Designing a nanobody against a Kingella kingae YfgM family protein

How does a binder grip a surface where greasy side chains lie among polar amides? The nonpolar groups gain from being covered, while the amides need hydrogen-bond partners if they lose their water. This largely helical site on the YfgM family protein of Kingella kingae poses both demands. All structures and binding effects described here come from computation rather than experiment.

The target sequence is: MFDSDITRRSGGGVSLGTENQKAAFFQAQAAQNLANVLLQQKKFDDALAVLNTPVEESFAPVMNEIKGDVLAAQGKTKEAADAYKLALDKLPENSPSRELVQLKAGQL

The starting nanobody is: QLQLVESGGGLVQAGGSLRLSCTASGSVVAMGWFRQGPGKEREFVAYIDFLGGTIYYADSVKGRFTISRDNAKNTLYLQMNSLKSEDTAVYYCAALYFRRGLRTVWGKGTRVTVSS

Predicted starting complex, target first:
């Protein structure tokens, strides 16, 4: 939806970063929602293609969690574990998401 | 390849209303409106995620603008009420769609001029 090059070219960027952060959030949110729909439809290759969409680093944990979900649904247990580990490695220590991702990884 | 066509722009007096439309040539997963005023950078106005149904507005338009959609027509609407001179801008539609990955497309824009 949004052009990340415009974000980087807004000069000093401090006040415009808030609107560009919303644009990045919308792109990442759409990718998450679409990947989950594709996973439910068992369209695994398409889900992975959506999950490879470039996103801001702050969204990497949730993208890796969903990638783990897709890989686990394919029966690719080692790859799923690797994806969940990447998600955990990038989550803040106090993130409420850590327990769920740890549970998913333990159920492999 | 997916195309967006905006319409509904025009000249309106302050306090007036306009409704913008944006029609996509195919299926989309999200759409939004941005605007660029004279001498300003493009800014976010409103956004809707068609899969989750979540709607977002910029603070400057909350309570005055309403985004809505007609899924059957692949069309996004922006109802703009209580228009102010600072709303003068070219309004751009943007969409996110899936075609071998997630892709973004922009419309060519529709001009809105709010006179005092």
């Amino acid at each position: 939806m949004f052009d990340s090059d415009i974000t980087r070219r807004s000069g000093g960027g401090v006040s415009l970063g808030t609107e560009n952060q919303k644009a990045a959030f919308f792109q990442a949110q759409a990718a998450q929602n679409l990947a989950n729909v594709l996973l439910q439809q068992k369209k695994f290759d398409d889900a992975l293609a959506v999950l490879n969409t470039p996103v801001e680093e702050s969204f990497a944990p949730v993208m890796n969690e969903i990638k783990g979900d897709v890989l686990a649904a394919q029966g690719k247990t080692k790859e799923a574990a690797d994806a969940y580990k990447l998600a955990l490695d990038k989550l803040p220590e106090n993130s409420p998401s850590r327990e769920l991702v740890q549970l998913k990884a333990g159920q492999l | 390849q997916l195309q967006l066509v905006e319409s509904g722009g025009g000249l309106v007096q302050a306090g007036g209303s306009l409704r913008l439309s944006c029609t996509a040539s195919g299926s989309v997963v999200a759409m939004g409106w941005f605007r660029q005023g004279p001498g300003k950078e493009r800014e976010f106005v409103a956004y809707i995620d068609f899969l989750g149904g979540t709607i977002y507005y910029a603070d400057s338009v909350k309570g005055r603008f309403t985004i809505s959609r007609d899924n059957a027509k692949n069309t996004l609407y922006l109802q703009m009420n209580s228009l102010k001179s600072e709303d003068t801008a070219v309004y751009y539609c943007a969409a996110l769609y899936f075609r071998r990955g997630l892709r973004t497309v922009w419309g060519k824009g529709t001009r809105v001029t709010v006179s005092s």

Numbering runs sequentially along each chain, without an antibody scheme. Each mutant is made from and compared with the reference, the best design so far, initially the starting nanobody.

Problem. Binder Thr104, near the end of the CDR3 loop, rests against target Met1. What does changing it to a larger, greasier Leu do?

Solution. The change is predicted to be tolerated, without gain, so Thr stays. The binder shifts, and Leu104 only grazes target Ala23. The added bulk apparently finds little to cover.

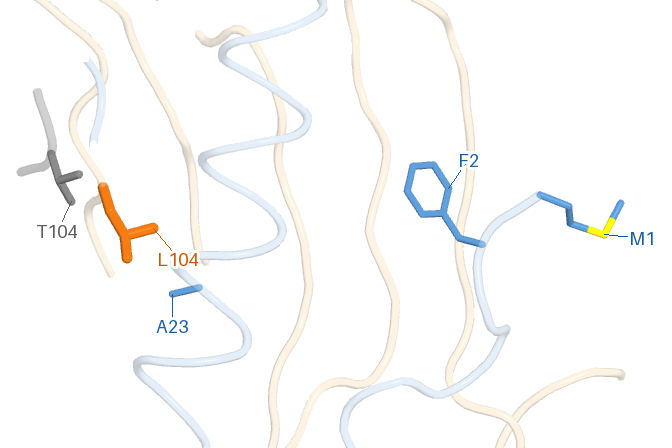
Thr104 to Leu, with the old side chain gray, the new one orange, and target Met1, Phe2 and Ala23 blue. In every panel, a dashed line is a polar contact in that particular model; some don't hold up in repeat predictions, and the text doesn't count them.

Problem. Binder Val29, in CDR1, sits against target Leu34. What happens with Val29 to Tyr?

Solution. This mutant is expected to be a weaker binder, and Val stays. It has no reliable modelled placement, so its contacts are unknown. A large phenol may not fit where a compact aliphatic group does.

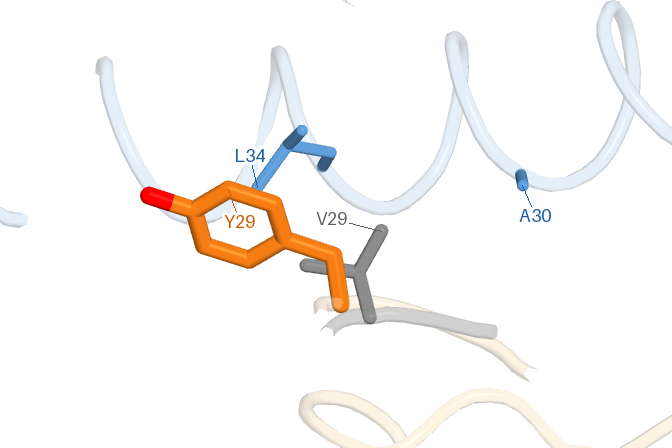
Val29 to Tyr, with target Ala30 and Leu34.

Problem. Binder Asp49, in CDR2, hydrogen-bonds to target Asn33. How does Asp49 to Ser, which keeps a polar group, fare?

Solution. It is predicted to diminish binding and is dropped. The complex is uncertain, but a short hydroxyl side chain may fail to reach the amide that the carboxylate reaches.

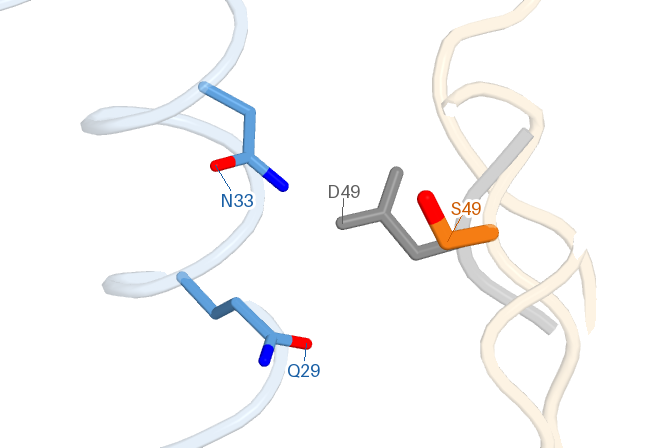
Asp49 to Ser, overlaid on the reference pose, with target Gln29 and Asn33.

Problem. Binder Tyr47, at the approach to CDR2, lies against target Phe26 and hydrogen-bonds to its backbone. What follows from Tyr47 to Leu?

Solution. The change is predicted to be damaging, so Tyr remains. No dependable arrangement emerges. Leu has neither ring nor hydroxyl, and either loss could matter.

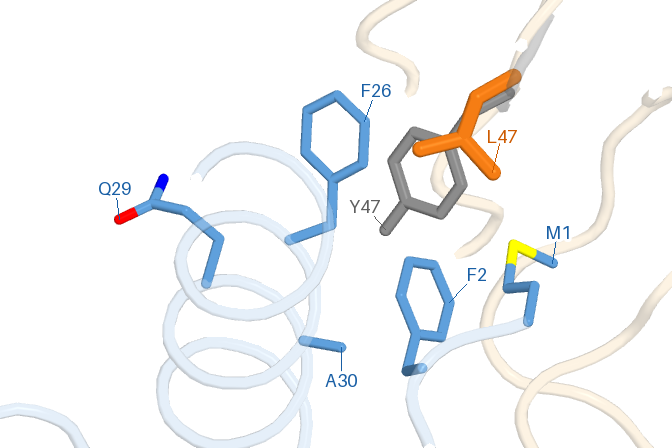
Tyr47 to Leu, with target Met1, Phe2, Phe26, Gln29 and Ala30.

Problem. Binder Met31, just after CDR1, makes no lasting contact with the target. Does Met31 to Phe matter?

Solution. It is predicted to diminish binding, and Met is kept. The mutant cannot be placed with confidence, and contacts offer no explanation. This position usually faces the nanobody core, where a rigid ring might disturb the support for the loops.

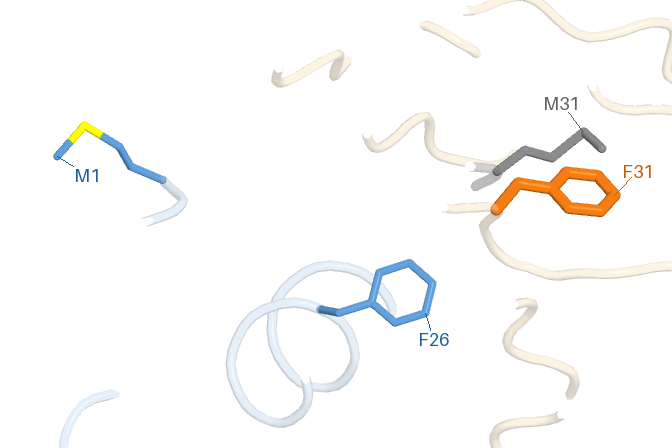
Met31 to Phe, with target Met1 and Phe26.

Problem. Binder Arg100, in CDR3, also lacks a persistent target partner. What comes of Arg100 to Gly?

Solution. The change is predicted to boost binding, and this mutant becomes the reference. Gly100 merely brushes target Ala49, too little to explain the gain. Removing a bulky charge or freeing the backbone may help the loop settle.

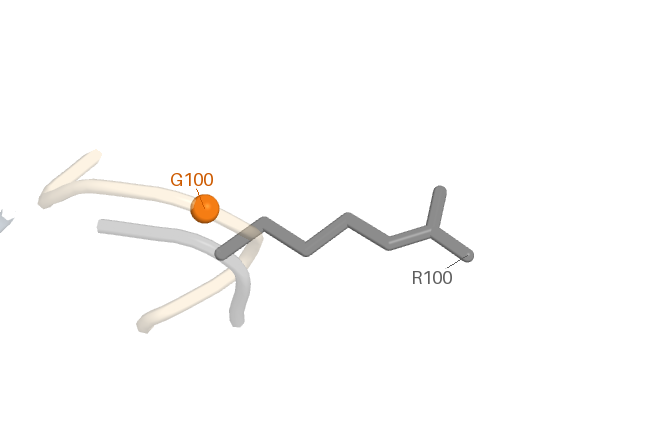
Arg100 to Gly, with no target residue near enough to be drawn.

Problem. Binder Tyr56, just past CDR2, leans on target Phe26 and Gln29 and hydrogen-bonds to the latter. What does Tyr56 to Leu do?

Solution. The mutant is expected to be a weaker binder and is set aside. Its position on the target is unresolved. Tyr probably suits this mixed patch by offering a ring to the phenyl group and a hydroxyl to the amide, whereas Leu offers only hydrocarbon.

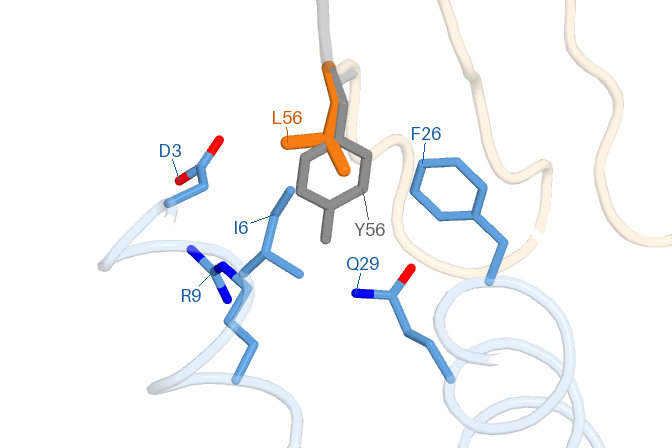
Tyr56 to Leu, overlaid on the reference pose, with target Asp3, Ile6, Arg9, Phe26 and Gln29.

Problem. Binder Leu96, early in CDR3, lightly touches target Phe26, Gln27 and Ala30. What is the effect of Leu96 to Val?

Solution. Shortening this side chain is predicted to be damaging, so Leu stays. There is no trustworthy complex to inspect. Val branches closer to the backbone and reaches less far, so it may leave a gap or alter the loop's base.

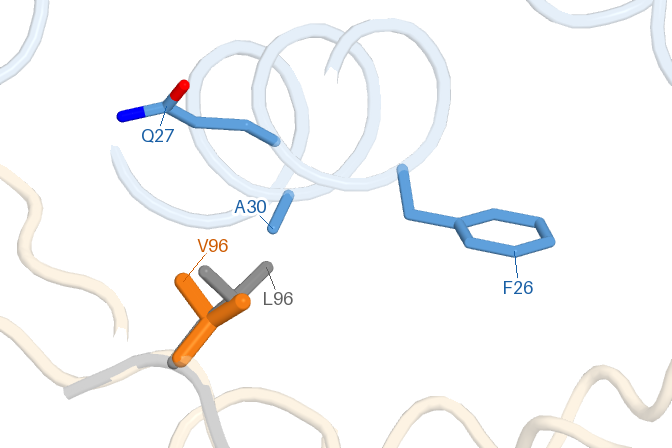
Leu96 to Val, overlaid on the reference pose, with target Phe26, Gln27 and Ala30.

Problem. Binder Phe98, in CDR3, nestles against target Leu34, Asp46 and Val50. Phe98 to Tyr adds a hydroxyl. What does that do?

Solution. It is predicted to diminish binding severely, and Phe is retained. No reliable binding geometry is found. The hydroxyl may crowd the mostly nonpolar patch or lose its water without gaining a partner. A nearby Asp helps only if the geometry allows a hydrogen bond.

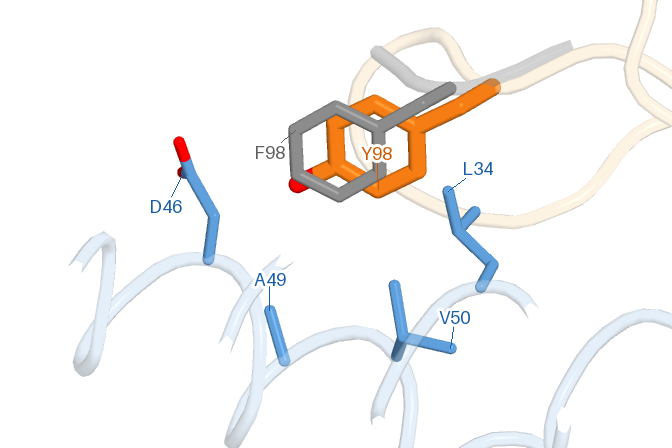
Phe98 to Tyr, with target Leu34, Asp46, Ala49 and Val50.

Problem. Binder Gly101, in CDR3, skims target Ala49. How does Gly101 to Leu fare?

Solution. Predicted binding is essentially unchanged, and the reference keeps Gly. Leu101 finds no steady partner, which suggests that its side chain points away from the target.

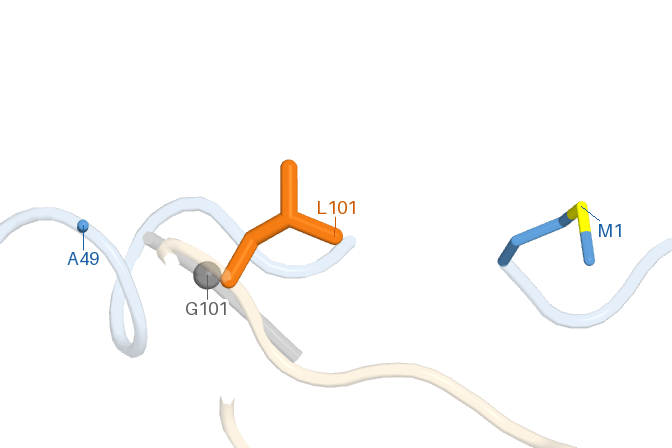
Gly101 to Leu, with target Met1 and Ala49.

Problem. In the current reference, binder Tyr47 still lies against target Phe26, though without the backbone hydrogen bond. What about Tyr47 to Ile?

Solution. A weaker binder is expected, so Tyr stays. The mutant's placement is uncertain. Since both Leu and Ile fall short, the broad aromatic face probably matters more here than greasiness alone.

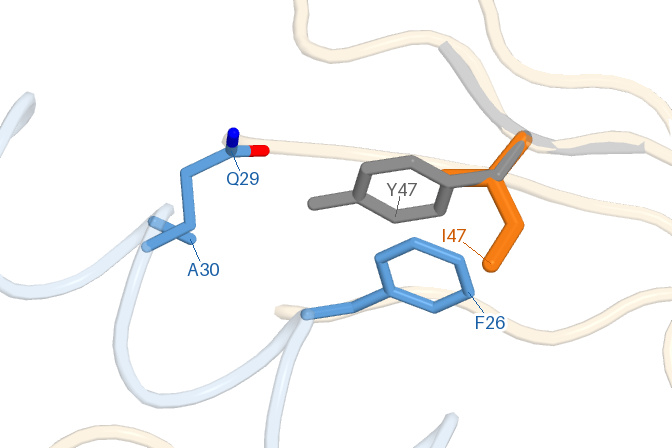
Tyr47 to Ile, overlaid on the reference pose, with target Phe26, Gln29 and Ala30.

Problem. Binder Gly52, in CDR2, makes glancing contact with target Asn33. What happens with Gly52 to Lys?

Solution. The change is predicted to be advantageous and joins Gly100 in the reference. Lys52 now rests against target Asn33. Its hydrocarbon stem probably supplies contact surface that Gly lacks, while its charged tip can stay in water.

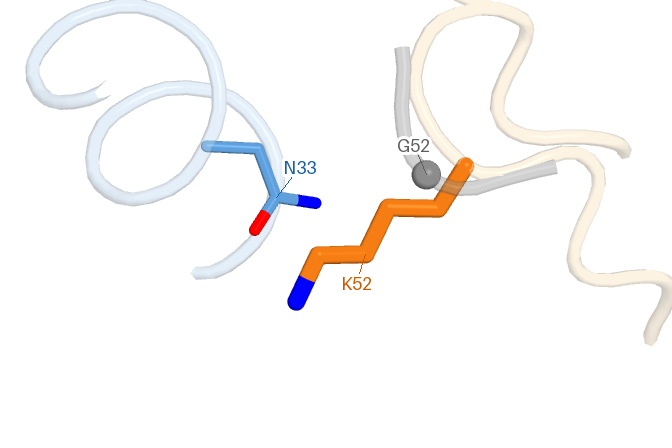
Gly52 to Lys, with target Asn33.

Problem. Binder Asp49 still hydrogen-bonds to target Asn33. Asp49 to Glu keeps the charge and adds a methylene. What results?

Solution. The change is predicted to diminish binding, so Asp remains. Glu49 keeps the hydrogen bond, and target Glu19 even gains contact with binder Glu43 and a hydrogen bond to the backbone of binder Phe44. These contacts do not explain the loss.

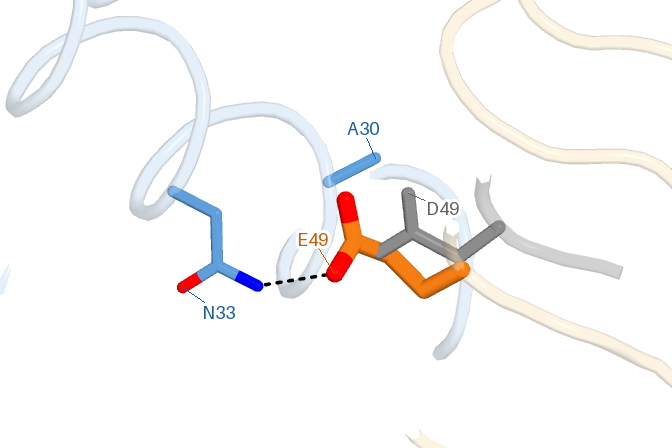
Asp49 to Glu, with target Ala30 and Asn33.

Problem. Binder Thr104 only brushes target Gln27 in the current reference. Thr104 to Ser removes a methyl group and keeps the hydroxyl. What does that do?

Solution. It is predicted to boost binding greatly, and Ser104 enters the reference alongside Lys52 and Gly100. It fits against target Met1 and Phe2 and hydrogen-bonds to the Phe2 backbone. A small polar side chain plausibly lets the target's N-terminus come closer, which also fits the lack of gain from Leu here.

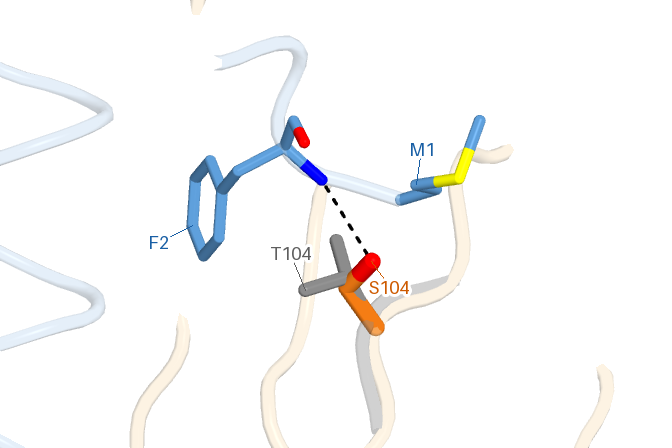
Thr104 to Ser, with the old binder overlaid on the new pose beside target Met1 and Phe2.

Problem. With Ser104 in place, binder Asp49 retains its hydrogen bond to target Asn33. How does Asp49 to Glu fare in this setting?

Solution. This time it is predicted to be tolerated, though without benefit, and Asp stays. Glu49 again bonds to target Asn33. Perhaps the added hold on the target's N-terminus makes the longer side chain easier to accommodate. The effect of a change can depend on the rest of the binder.

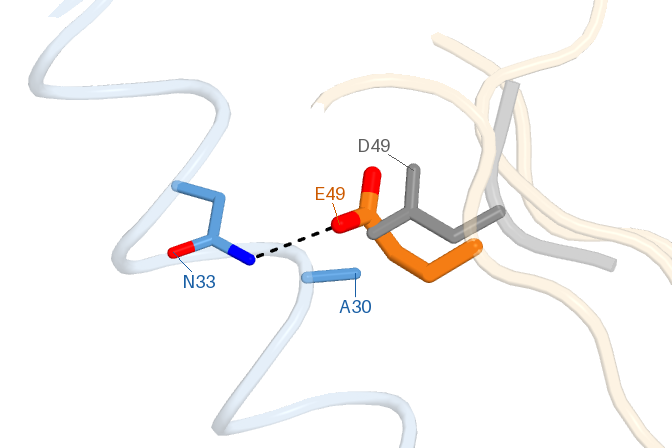
Asp49 to Glu, beside target Ala30 and Asn33.

Problem. Binder Lys52 lies against target Asn33. What follows from Lys52 to Val, which is shorter and uncharged?

Solution. The mutant is expected to bind about equally well, and Lys is kept. The binder shifts, but Val52 still meets target Asn33. This suggests that having a side chain here matters more than having a positive charge.

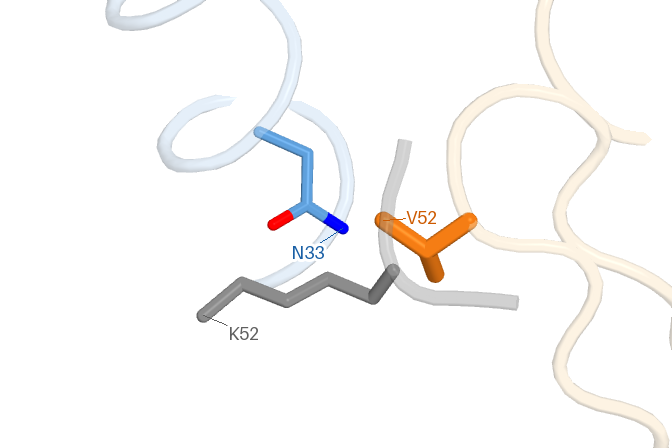
Lys52 to Val, with target Asn33.

The best design overall carries Gly52 to Lys, Arg100 to Gly and Thr104 to Ser. It is expected to be a much stronger binder than the starting nanobody, and its interface is modelled with confidence.

Its sequence is: QLQLVESGGGLVQAGGSLRLSCTASGSVVAMGWFRQGPGKEREFVAYIDFLKGTIYYADSVKGRFTISRDNAKNTLYLQMNSLKSEDTAVYYCAALYFRGGLRSVWGKGTRVTVSS

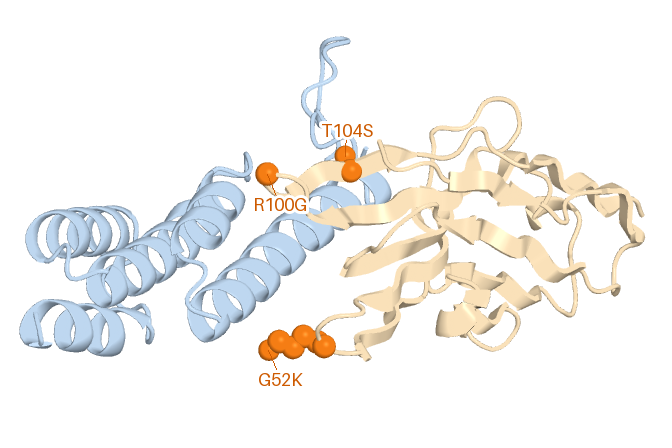
The whole final complex, with the target pale blue, the binder pale orange, and the changed positions Lys52, Gly100 and Ser104 as orange spheres.

What, then, does this target want? The predictions favor closely fitted nonpolar groups along its helices. Binder Phe98 covers target Leu34, Asp46 and Val50, with compact Val29 and Leu51 of the binder also against Leu34. Target Phe26 is met by aromatic rings from binder Phe44, Tyr47 and Tyr56. At target Asn33, the favored partners are a carboxylate at binder position 49, most dependably Asp, and a side chain such as Lys or Val at 52.

In CDR3, the predictions favor Leu at 96, Gly at 100 and a small hydrogen-bonding Ser at 104. In the final model, target Phe2 lies among binder Phe34, Ala94, Leu96, Ser104 and Trp106. Binder Leu102 covers target Gln27, Ala30 and Ala31, and binder Glu41 forms a salt bridge with target Arg8, although no mutant tests either position.

The predictions argue most strongly against adding a hydroxyl to binder Phe98. They also disfavor trading the rings at 47 and 56 for aliphatic groups, introducing rings at 29 or 31, and shortening the side chains at 49 or 96. Extra greasy bulk at 101 or 104 brings no predicted gain.